A tryptophan sits midway along a β-strand of the target, the S-Ena type endospore appendage protein from Paenibacillus. Across that strand lay a 63-residue minibinder, a helix and three strands, which a script varied a few swaps at a time. Every structure and outcome here was predicted, and none was measured.

Target sequence: MSLSGEIFFDPKTGLENLTIWSSINNKELHTSITIYNDQKNTTSLLVHIFYNDGSYIFPVYPGNSRACSCQNITQIIVAPESEITNNCSGKFIMEIF

Starting binder: MKVIEFKLRVKIKEYKKVLKKLEKKLKKLDDKILGINAFPVSYDKEDDDNYYYYVLRIVFDEN

This is the structural model for those sequences.
Amino acid sequence: MSLSGEIFFDPKTGLENLTIWSSINNKELHTSITIYNDQKNTTSLLVHIFYNDGSYIFPVYPGNSRACSCQNITQIIVAPESEITNNCSGKFIMEIF
Amino acid sequence: MKVIEFKLRVKIKEYKKVLKKLEKKLKKLDDKILGINAFPVSYDKEDDDNYYYYVLRIVFDEN
Repeated sequence: MSLSGEIFFDPKTGLENLTIWSSINNKELHTSITIYNDQKNTTSLLVHIFYNDGSYIFPVYPGNSRACSCQNITQIIVAPESEITNNCSGKFIMEIF
Repeated sequence: MKVIEFKLRVKIKEYKKVLKKLEKKLKKLDDKILGINAFPVSYDKEDDDNYYYYVLRIVFDEN
């Protein structure tokens, strides 16, 4: 199963991060997440992947895509690395097996 | 796997509370629910409050 959508931050709204996935019922879950950071953005997007007993964080630089193969996650949160003064946009693709 | 998709208008400052309440309700409702995928598609402003329109997708394990 593939789920895709937009990532959008407007500095006028005060939104600091976006929770794109929250797990329910803690079933065994095999996923991959791909994040694209738009070339025109002025900051990296930090991708924060949460597990029951820890987390993993990686940056995605403007104009790049990065992917992570993830198991048994609890959340995926994306945020601009730096305070933004202009709109910051991106895309996600989540695969669920 | 099945997905139910809908849009929800929420004050930006209240989104995390609304998401947590939804998670708790869904956990009680059906043990086949895997999770919630969400992202904003637009926003508006009403009476000095900012609102996001979120696409929410509830993902079910069929078996």

The binder's second strand paired with the target's backbone from Ile20 to Ile24, beside that tryptophan, Trp21. Each candidate was made from the template, meaning the best design so far, and compared with it. Swaps always refer to the binder.

## Candidate 1

The swaps were Phe39Trp, Tyr52Gln and Arg57Asp. Phe39 had covered target Gly5, Glu6 and Phe92, Tyr52 had met target Thr13 and Leu15, and Arg57 had hydrogen-bonded to target Ser4's backbone. This set was predicted to underperform the template by a wide margin.

Trp39 kept the same partners, but Gln52 lost steady contact and Asp57, unable to donate a side-chain hydrogen bond, lost Ser4. Those losses probably mattered more than the larger ring.

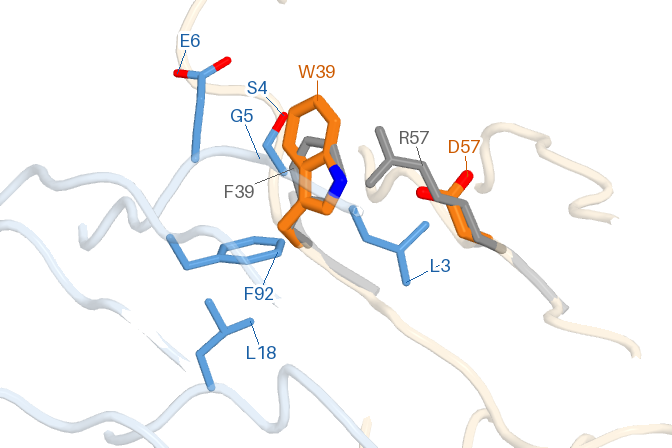
Phe39Trp and Arg57Asp near target Ser4, Gly5, Glu6 and Phe92, with old side chains gray, new ones orange and target residues blue. These views use one predicted model apiece and draw its polar contacts as dashes; the discussion ignores those that don't recur across predictions.

## Candidate 2

Ile36Phe changed a residue that paired with target Ser22 and touched Ile24. Phe39Tyr changed the ring over target Phe92, and Asp61Glu an acid that grazed target Lys27. The binder ended up binding better in the prediction, and became the template.

Phe36 kept the pairing and rested against Ser22, while Tyr39 kept its partners. Glu61 formed a salt bridge with target Lys27, plausibly through its longer reach, though no swap was isolated.

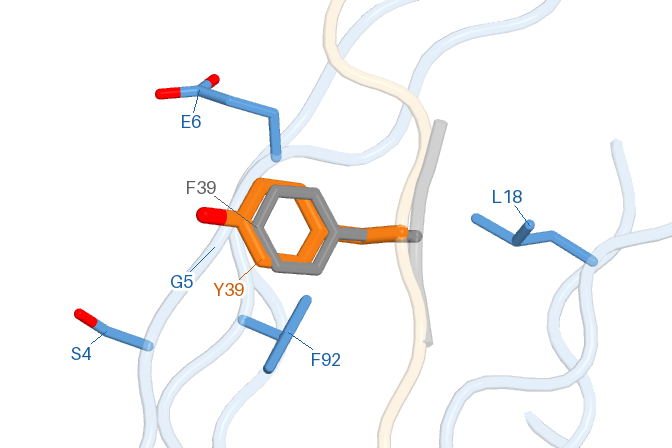
Phe39Tyr beside target Gly5, Glu6 and Phe92.

## Candidate 3

Here the swaps were Gly35Trp, Asn37Met and Tyr54Phe. Gly35 had skimmed target Trp21 through Ile24, and Tyr54 target Leu15 and Leu18. Asn37 had lain among target Leu3, Trp21 and Phe92, hydrogen-bonding to Ile20's backbone. The change sharply decreased predicted affinity.

Trp35 reached target Trp21, Ser23, Leu29 and Ile96, Phe54 met Leu18, and Met37 lost the hydrogen bond. Binder Asp30, Asp31 and Val59 also lost contacts, suggesting that the bulky indole displaced its neighbors.

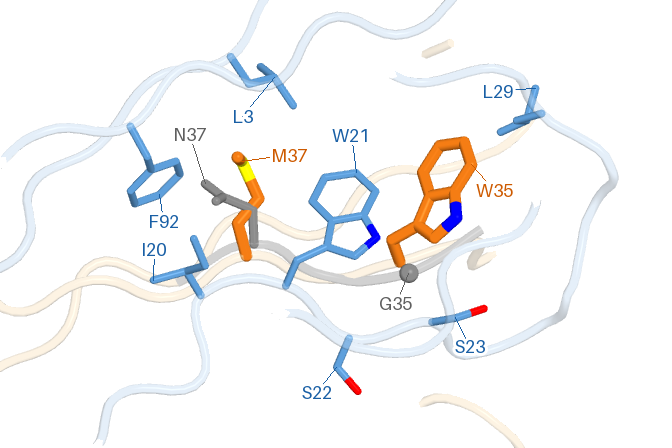
Asn37Met and Gly35Trp around target Ile20, Trp21, Leu29 and Phe92.

## Candidate 4

This candidate carried Met1Val, Lys32Tyr and Tyr52His. Binder Met1 had touched target Met1, Ile96 and Phe97, Lys32 had brushed target Asn25, and Tyr52 had rested on target Thr13 and Leu15. It fell below the template in modelled binding.

Val1 and Tyr32 made only glancing contacts, and His52 none that lasted. Like glutamine, histidine may have been too short and polar to replace tyrosine.

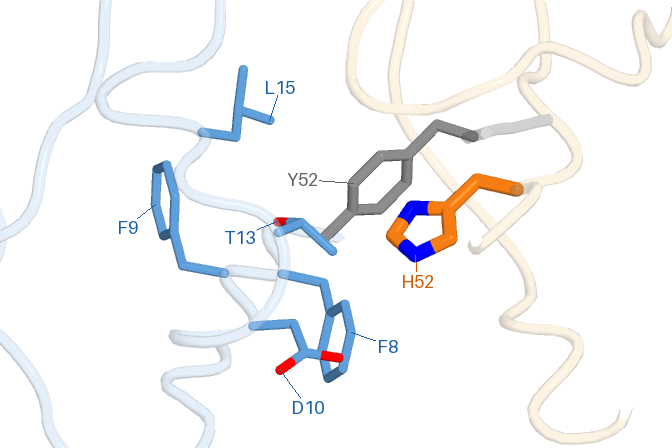
Tyr52His near target Asp10, Thr13 and Leu15.

## Candidate 5

Lys27Ser, Asn37Ile and Tyr43Lys replaced a lysine skimming target Ile24 and Asn25, the asparagine beside target Trp21, and a tyrosine then without a steady partner. The substitutions reduced expected affinity.

Ser27 made a backbone hydrogen bond to target Asn25, and Lys43 found no partner. Ile37 added target Met94 but lost the bond to Ile20. The binder's helix also lost contacts with target Leu15 and Thr19, perhaps outweighing the gains.

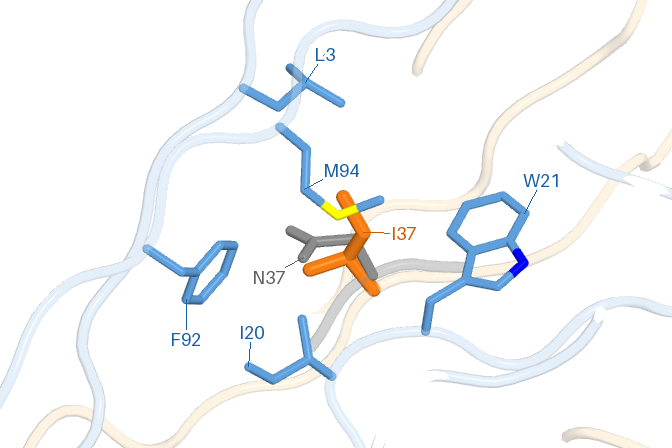
Asn37Ile among target Leu3, Trp21, Phe92 and Met94.

## Candidate 6

Tyr15Leu, Lys16Asp and Glu23Asp all lay in the helix. Tyr15 had touched target Leu15 and hydrogen-bonded to Thr19's backbone, Lys16 had grazed target Asn17, and Glu23 had bonded to target Ser22 while touching Ile24. The set stood far below the template in predicted binding.

Both hydrogen bonds vanished, and the new residues made faint contact at most. The shorter side chains probably could not span the gap between helix and target.

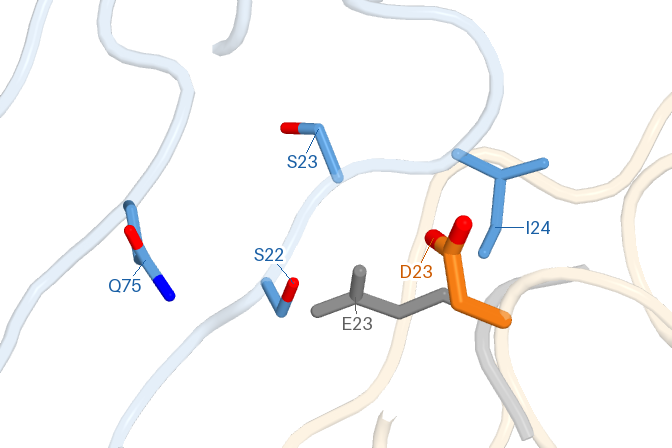
Glu23Asp beside target Ser22, Ser23 and Ile24.

## Candidate 7

Met1Ile, Val3Ala and Val59Asp altered a nonpolar cluster. Binder Met1 and Val3 had touched target Met1, and Val59 had leaned on target Trp21. The binder ended up with much weaker computed binding.

Ile1 kept target Met1 and Ile96, Ala3 lost contact, and Asp59 left Trp21 for target Met1. The backbone pairing with target Ile20 also broke. A carboxylate likely suited this greasy patch poorly, since burying charge costs hydration.

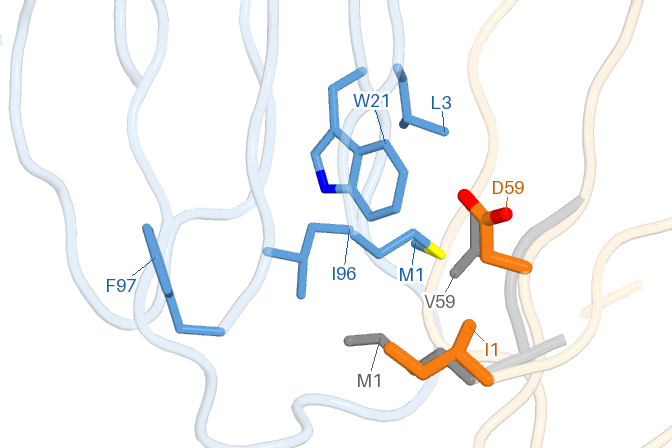
Val59Asp and Met1Ile near target Met1, Trp21 and Ile96.

## Candidate 8

The swaps were Glu23His, Tyr54Met and Arg57Asp. Glu23 had bonded to target Ser22 and Arg57 to target Ser4, while Tyr54 had only brushed target Leu15 and Leu18. The change decreased predicted affinity.

His23 stayed against target Ile24 and bonded to Ser23's backbone instead, and Met54 had no steady contact. Asp57 again lost Ser4, a plausible contributor to both setbacks involving it.

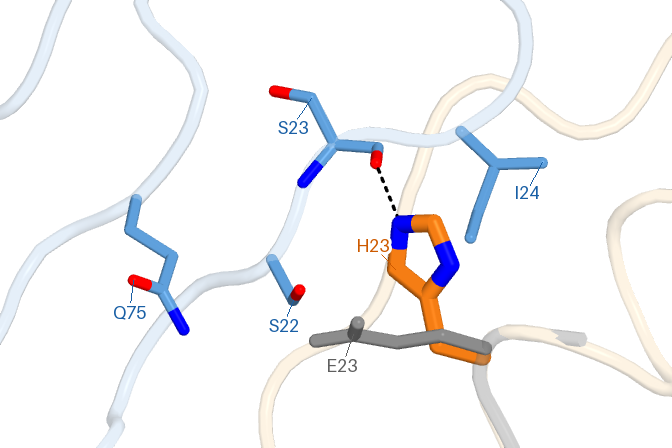
Glu23His beside target Ser22, Ser23 and Ile24.

## Candidate 9

Tyr15Ile, Asn37Lys and Tyr52Pro replaced both tyrosines touching target Leu15 and the asparagine bonded to target Ile20. This candidate greatly underperformed the template in modelled binding.

It could not be placed reliably on the target, so its contacts were unknown. On general grounds, lysine would bring charge into a nonpolar pocket, and proline could disrupt the binder's third strand.

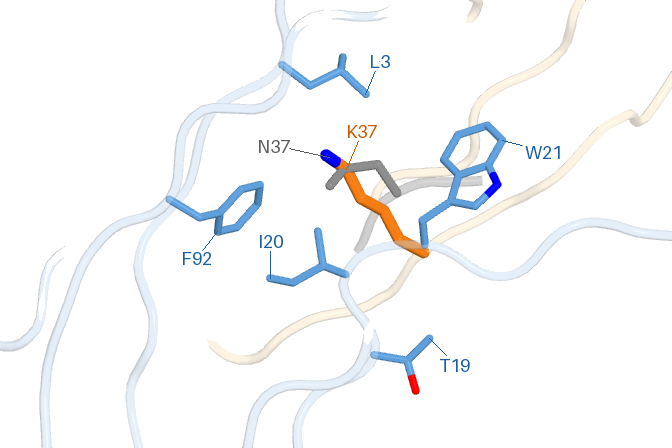
Asn37Lys with target Leu3, Ile20, Trp21 and Phe92.

## Candidate 10

This set comprised Asn37Leu, Ala38Phe and Arg57Lys. Asn37 and Ala38 had both bonded to target Ile20's backbone, and Arg57 to target Ser4's. The substitutions were roughly neutral for expected affinity, and the template stayed.

Phe38 kept the pairing, and Lys57 still donated to Ser4. Leu37 retained target Leu3, Trp21 and Phe92 without the hydrogen bond, suggesting that this bond was dispensable if the pocket was suitably filled.

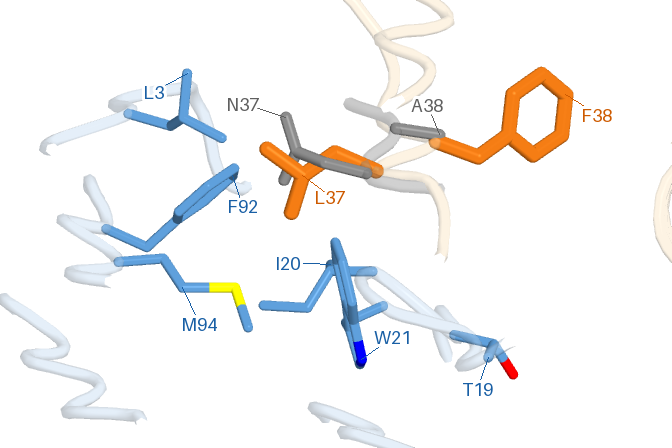
Asn37Leu and Ala38Phe near target Ile20, Trp21 and Phe92.

## Candidate 11

The swaps were Tyr15Asn, Asp31Glu and Ile33Phe. Tyr15 had met target Leu15 and Thr19, Asp31 had made a backbone bond to target Lys27, and Ile33 had met target Ile24 and Asn25. The set was predicted to trail the template badly.

Asn15 scarcely reached target Leu15, Glu31 lost its bond, and Phe33 kept Asn25 but left Ile24. Both the helix and the following loop appeared to loosen.

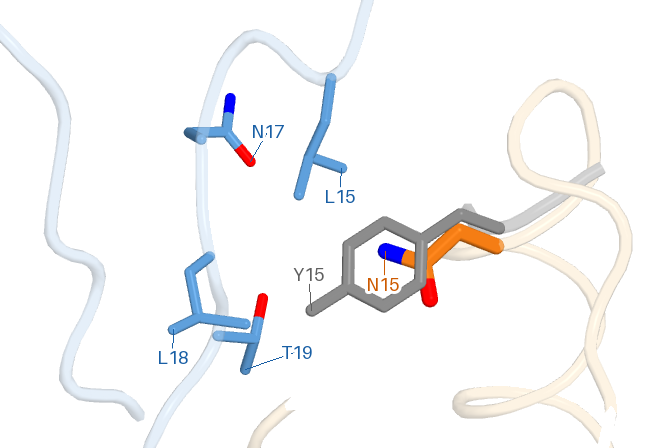
Tyr15Asn near target Leu15, Leu18 and Thr19.

## Candidate 12

Leu19Ala and Glu23Leu came with Tyr39Phe, a reversion. Leu19 had rested on target Thr19, Glu23 had met target Ser22 and Ile24, and Tyr39 had covered target Gly5, Glu6 and Phe92. The binder ended up binding far worse in the model.

Phe39 kept those partners, which pointed toward the helix as the likelier cause. Ala19 lost contact, Leu23 could not hydrogen-bond to Ser22, and binder Tyr15 lost its bond to Thr19.

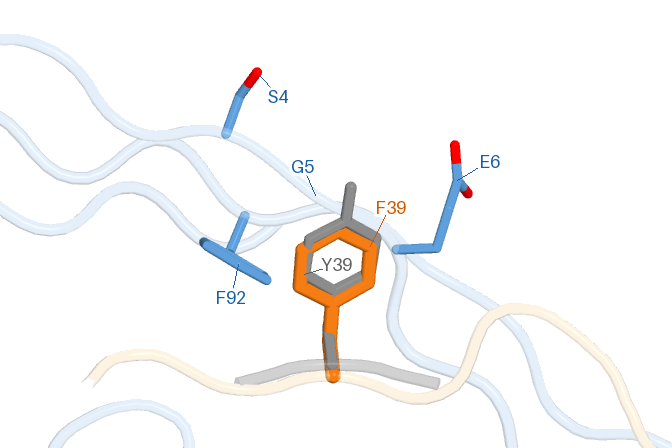
Tyr39Phe beside target Gly5, Glu6 and Phe92.

## Candidate 13

Ile12Val, Ala38Phe and Asn50Tyr came next. Ile12 had touched target Thr13 and Leu15, Ala38 had paired with target Ile20, and Asn50 had touched target Thr13. The change increased predicted affinity, and this candidate became the template.

Val12 and Phe38 kept those contacts, while Tyr50 extended to target Lys12. Binder Tyr43 also gained target Phe8, and Glu23 bonded to target Gln75. Fuller aromatic coverage of the target's loop may have helped, but the swaps were not separated.

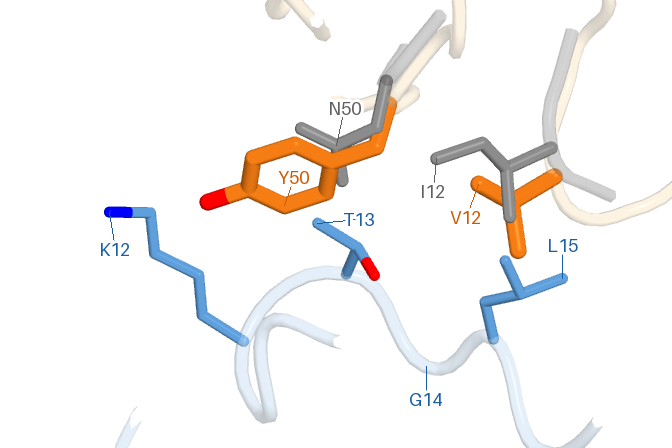
Ile12Val and Asn50Tyr around target Lys12, Thr13 and Leu15.

## Candidate 14

This candidate carried Lys27Ala, Leu34Val and Pro40Ser. Binder Lys27 had touched target Ile24, Leu34 had paired with Ile24 and touched target Lys27, and Pro40 had lain against target Phe8 and Leu18. It underperformed the new template in computed binding.

Val34 kept its contacts and added target Trp21, but Ala27 and Ser40 only skimmed the surface. Their lost nonpolar contact probably contributed.

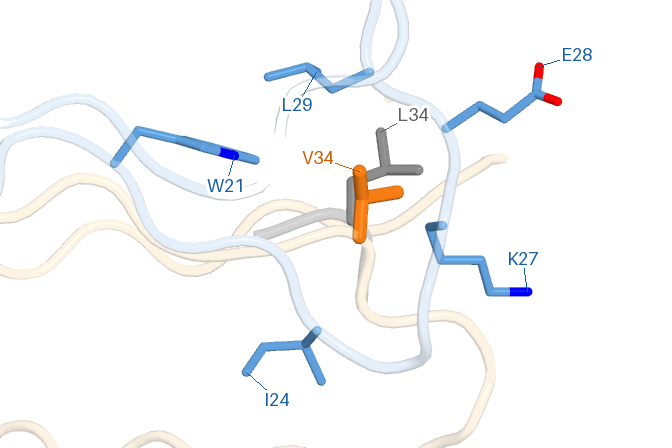
Leu34Val near target Trp21, Ile24 and Lys27.

## Candidate 15

Leu34Phe, Phe38Ile and Tyr39Leu all lay in the second strand. Leu34 and Phe38 had paired with target Ile24 and Ile20 respectively, and Tyr39 had covered target Gly5, Glu6 and Phe92. The substitutions reduced expected affinity.

Phe34 added target Trp21 and Leu29, but Ile38 lost its pairing and Leu39 lost Glu6. Extra side-chain contact apparently could not offset a less complete strand pairing.

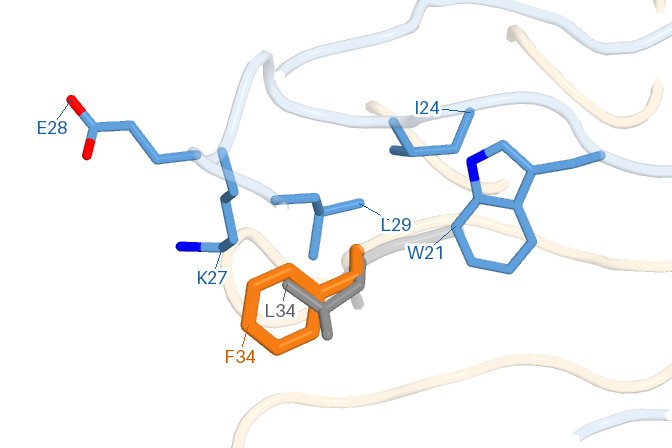
Leu34Phe among target Trp21, Ile24, Lys27 and Leu29.

## Candidate 16

The swaps were Tyr15Trp, Glu23Phe and Arg57Thr. Tyr15 had hydrogen-bonded to target Thr19, Glu23 to target Ser22 and Gln75, and Arg57 to target Ser4. The set stood below the template in predicted binding.

All these bonds disappeared. Trp15 touched target Leu15 and Asn17, Phe23 kept Ile24, and Thr57 only grazed Leu3. Bulk seemed a poor substitute for well-placed polar groups.

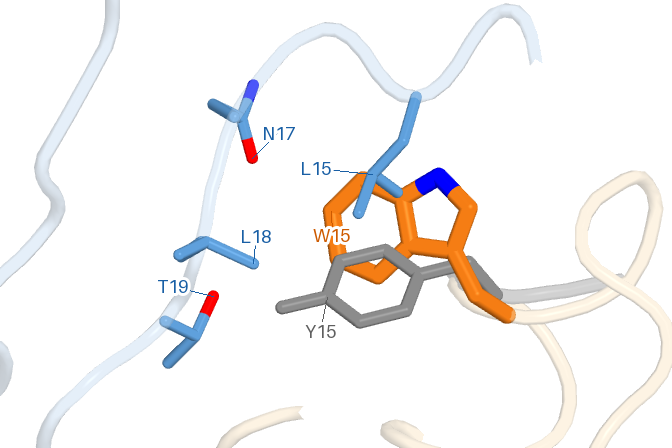
Tyr15Trp near target Leu15, Asn17 and Thr19.

## Candidate 17

Tyr15Leu, Tyr39Arg and Arg57Asn replaced residues that had met, respectively, target Leu15, Leu18 and Thr19; Gly5, Glu6 and Phe92; and Leu3 and Ser4. The binder ended up with weaker predicted binding.

Leu15 of the binder made only faint contact, and Asn57 kept Leu3 but lost Ser4. Arg39 retained only Phe92 and formed no salt bridge with Glu6, suggesting that a flat ring suited this surface better.

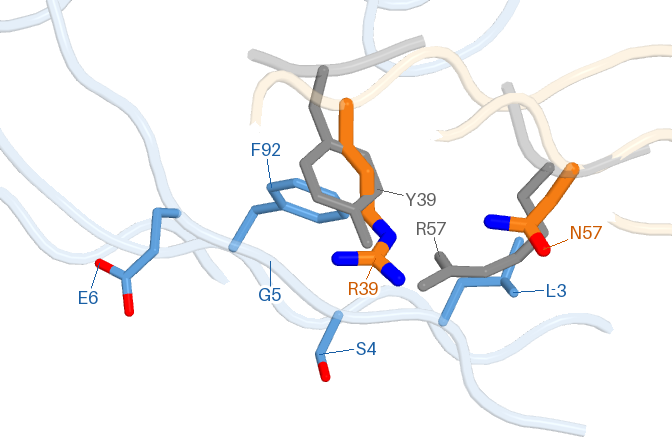
Tyr39Arg and Arg57Asn near target Leu3, Ser4, Glu6 and Phe92.

## The design and its site

Candidate 13 was the best overall, with a confidently modelled interface and better predicted binding than the start. It carried Ile36Phe, Phe39Tyr and Asp61Glu from candidate 2, plus Ile12Val, Ala38Phe and Asn50Tyr.

Final binder: MKVIEFKLRVKVKEYKKVLKKLEKKLKKLDDKILGFNFYPVSYDKEDDDYYYYYVLRIVFEEN

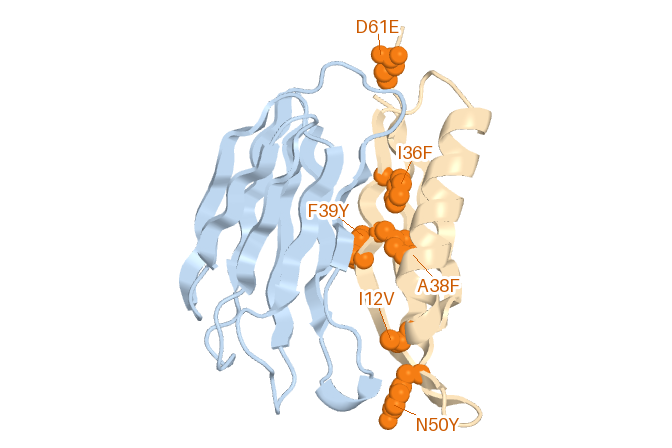
The final complex, with the target pale blue, the binder pale orange and side chains differing from the start as orange spheres.

Because swaps came in groups, each preference is an inference. The predictions favored intact backbone pairing from binder positions 34, 36 and 38 to target Ile24, Ser22 and Ile20. Around target Trp21 they favored modest, uncharged side chains: Gly35, asparagine or leucine at 37, and Val59.

Aromatic rings suited binder position 39, over target Gly5 and Phe92, and positions 50 and 52, against target Thr13, with Pro40 covering target Phe8 and Leu18. On the helix, the favored residues were Tyr15 and Leu19 for target Thr19, and Glu23 for target Ser22 and Gln75. Position 57 appeared to need a long donor, arginine or lysine, for target Ser4, while Glu61 complemented target Lys27.

The predictions weighed against charge near target Trp21, a large ring at binder position 35, replacing Tyr15 or Tyr52, and shortening the side chains that reached the target's polar groups.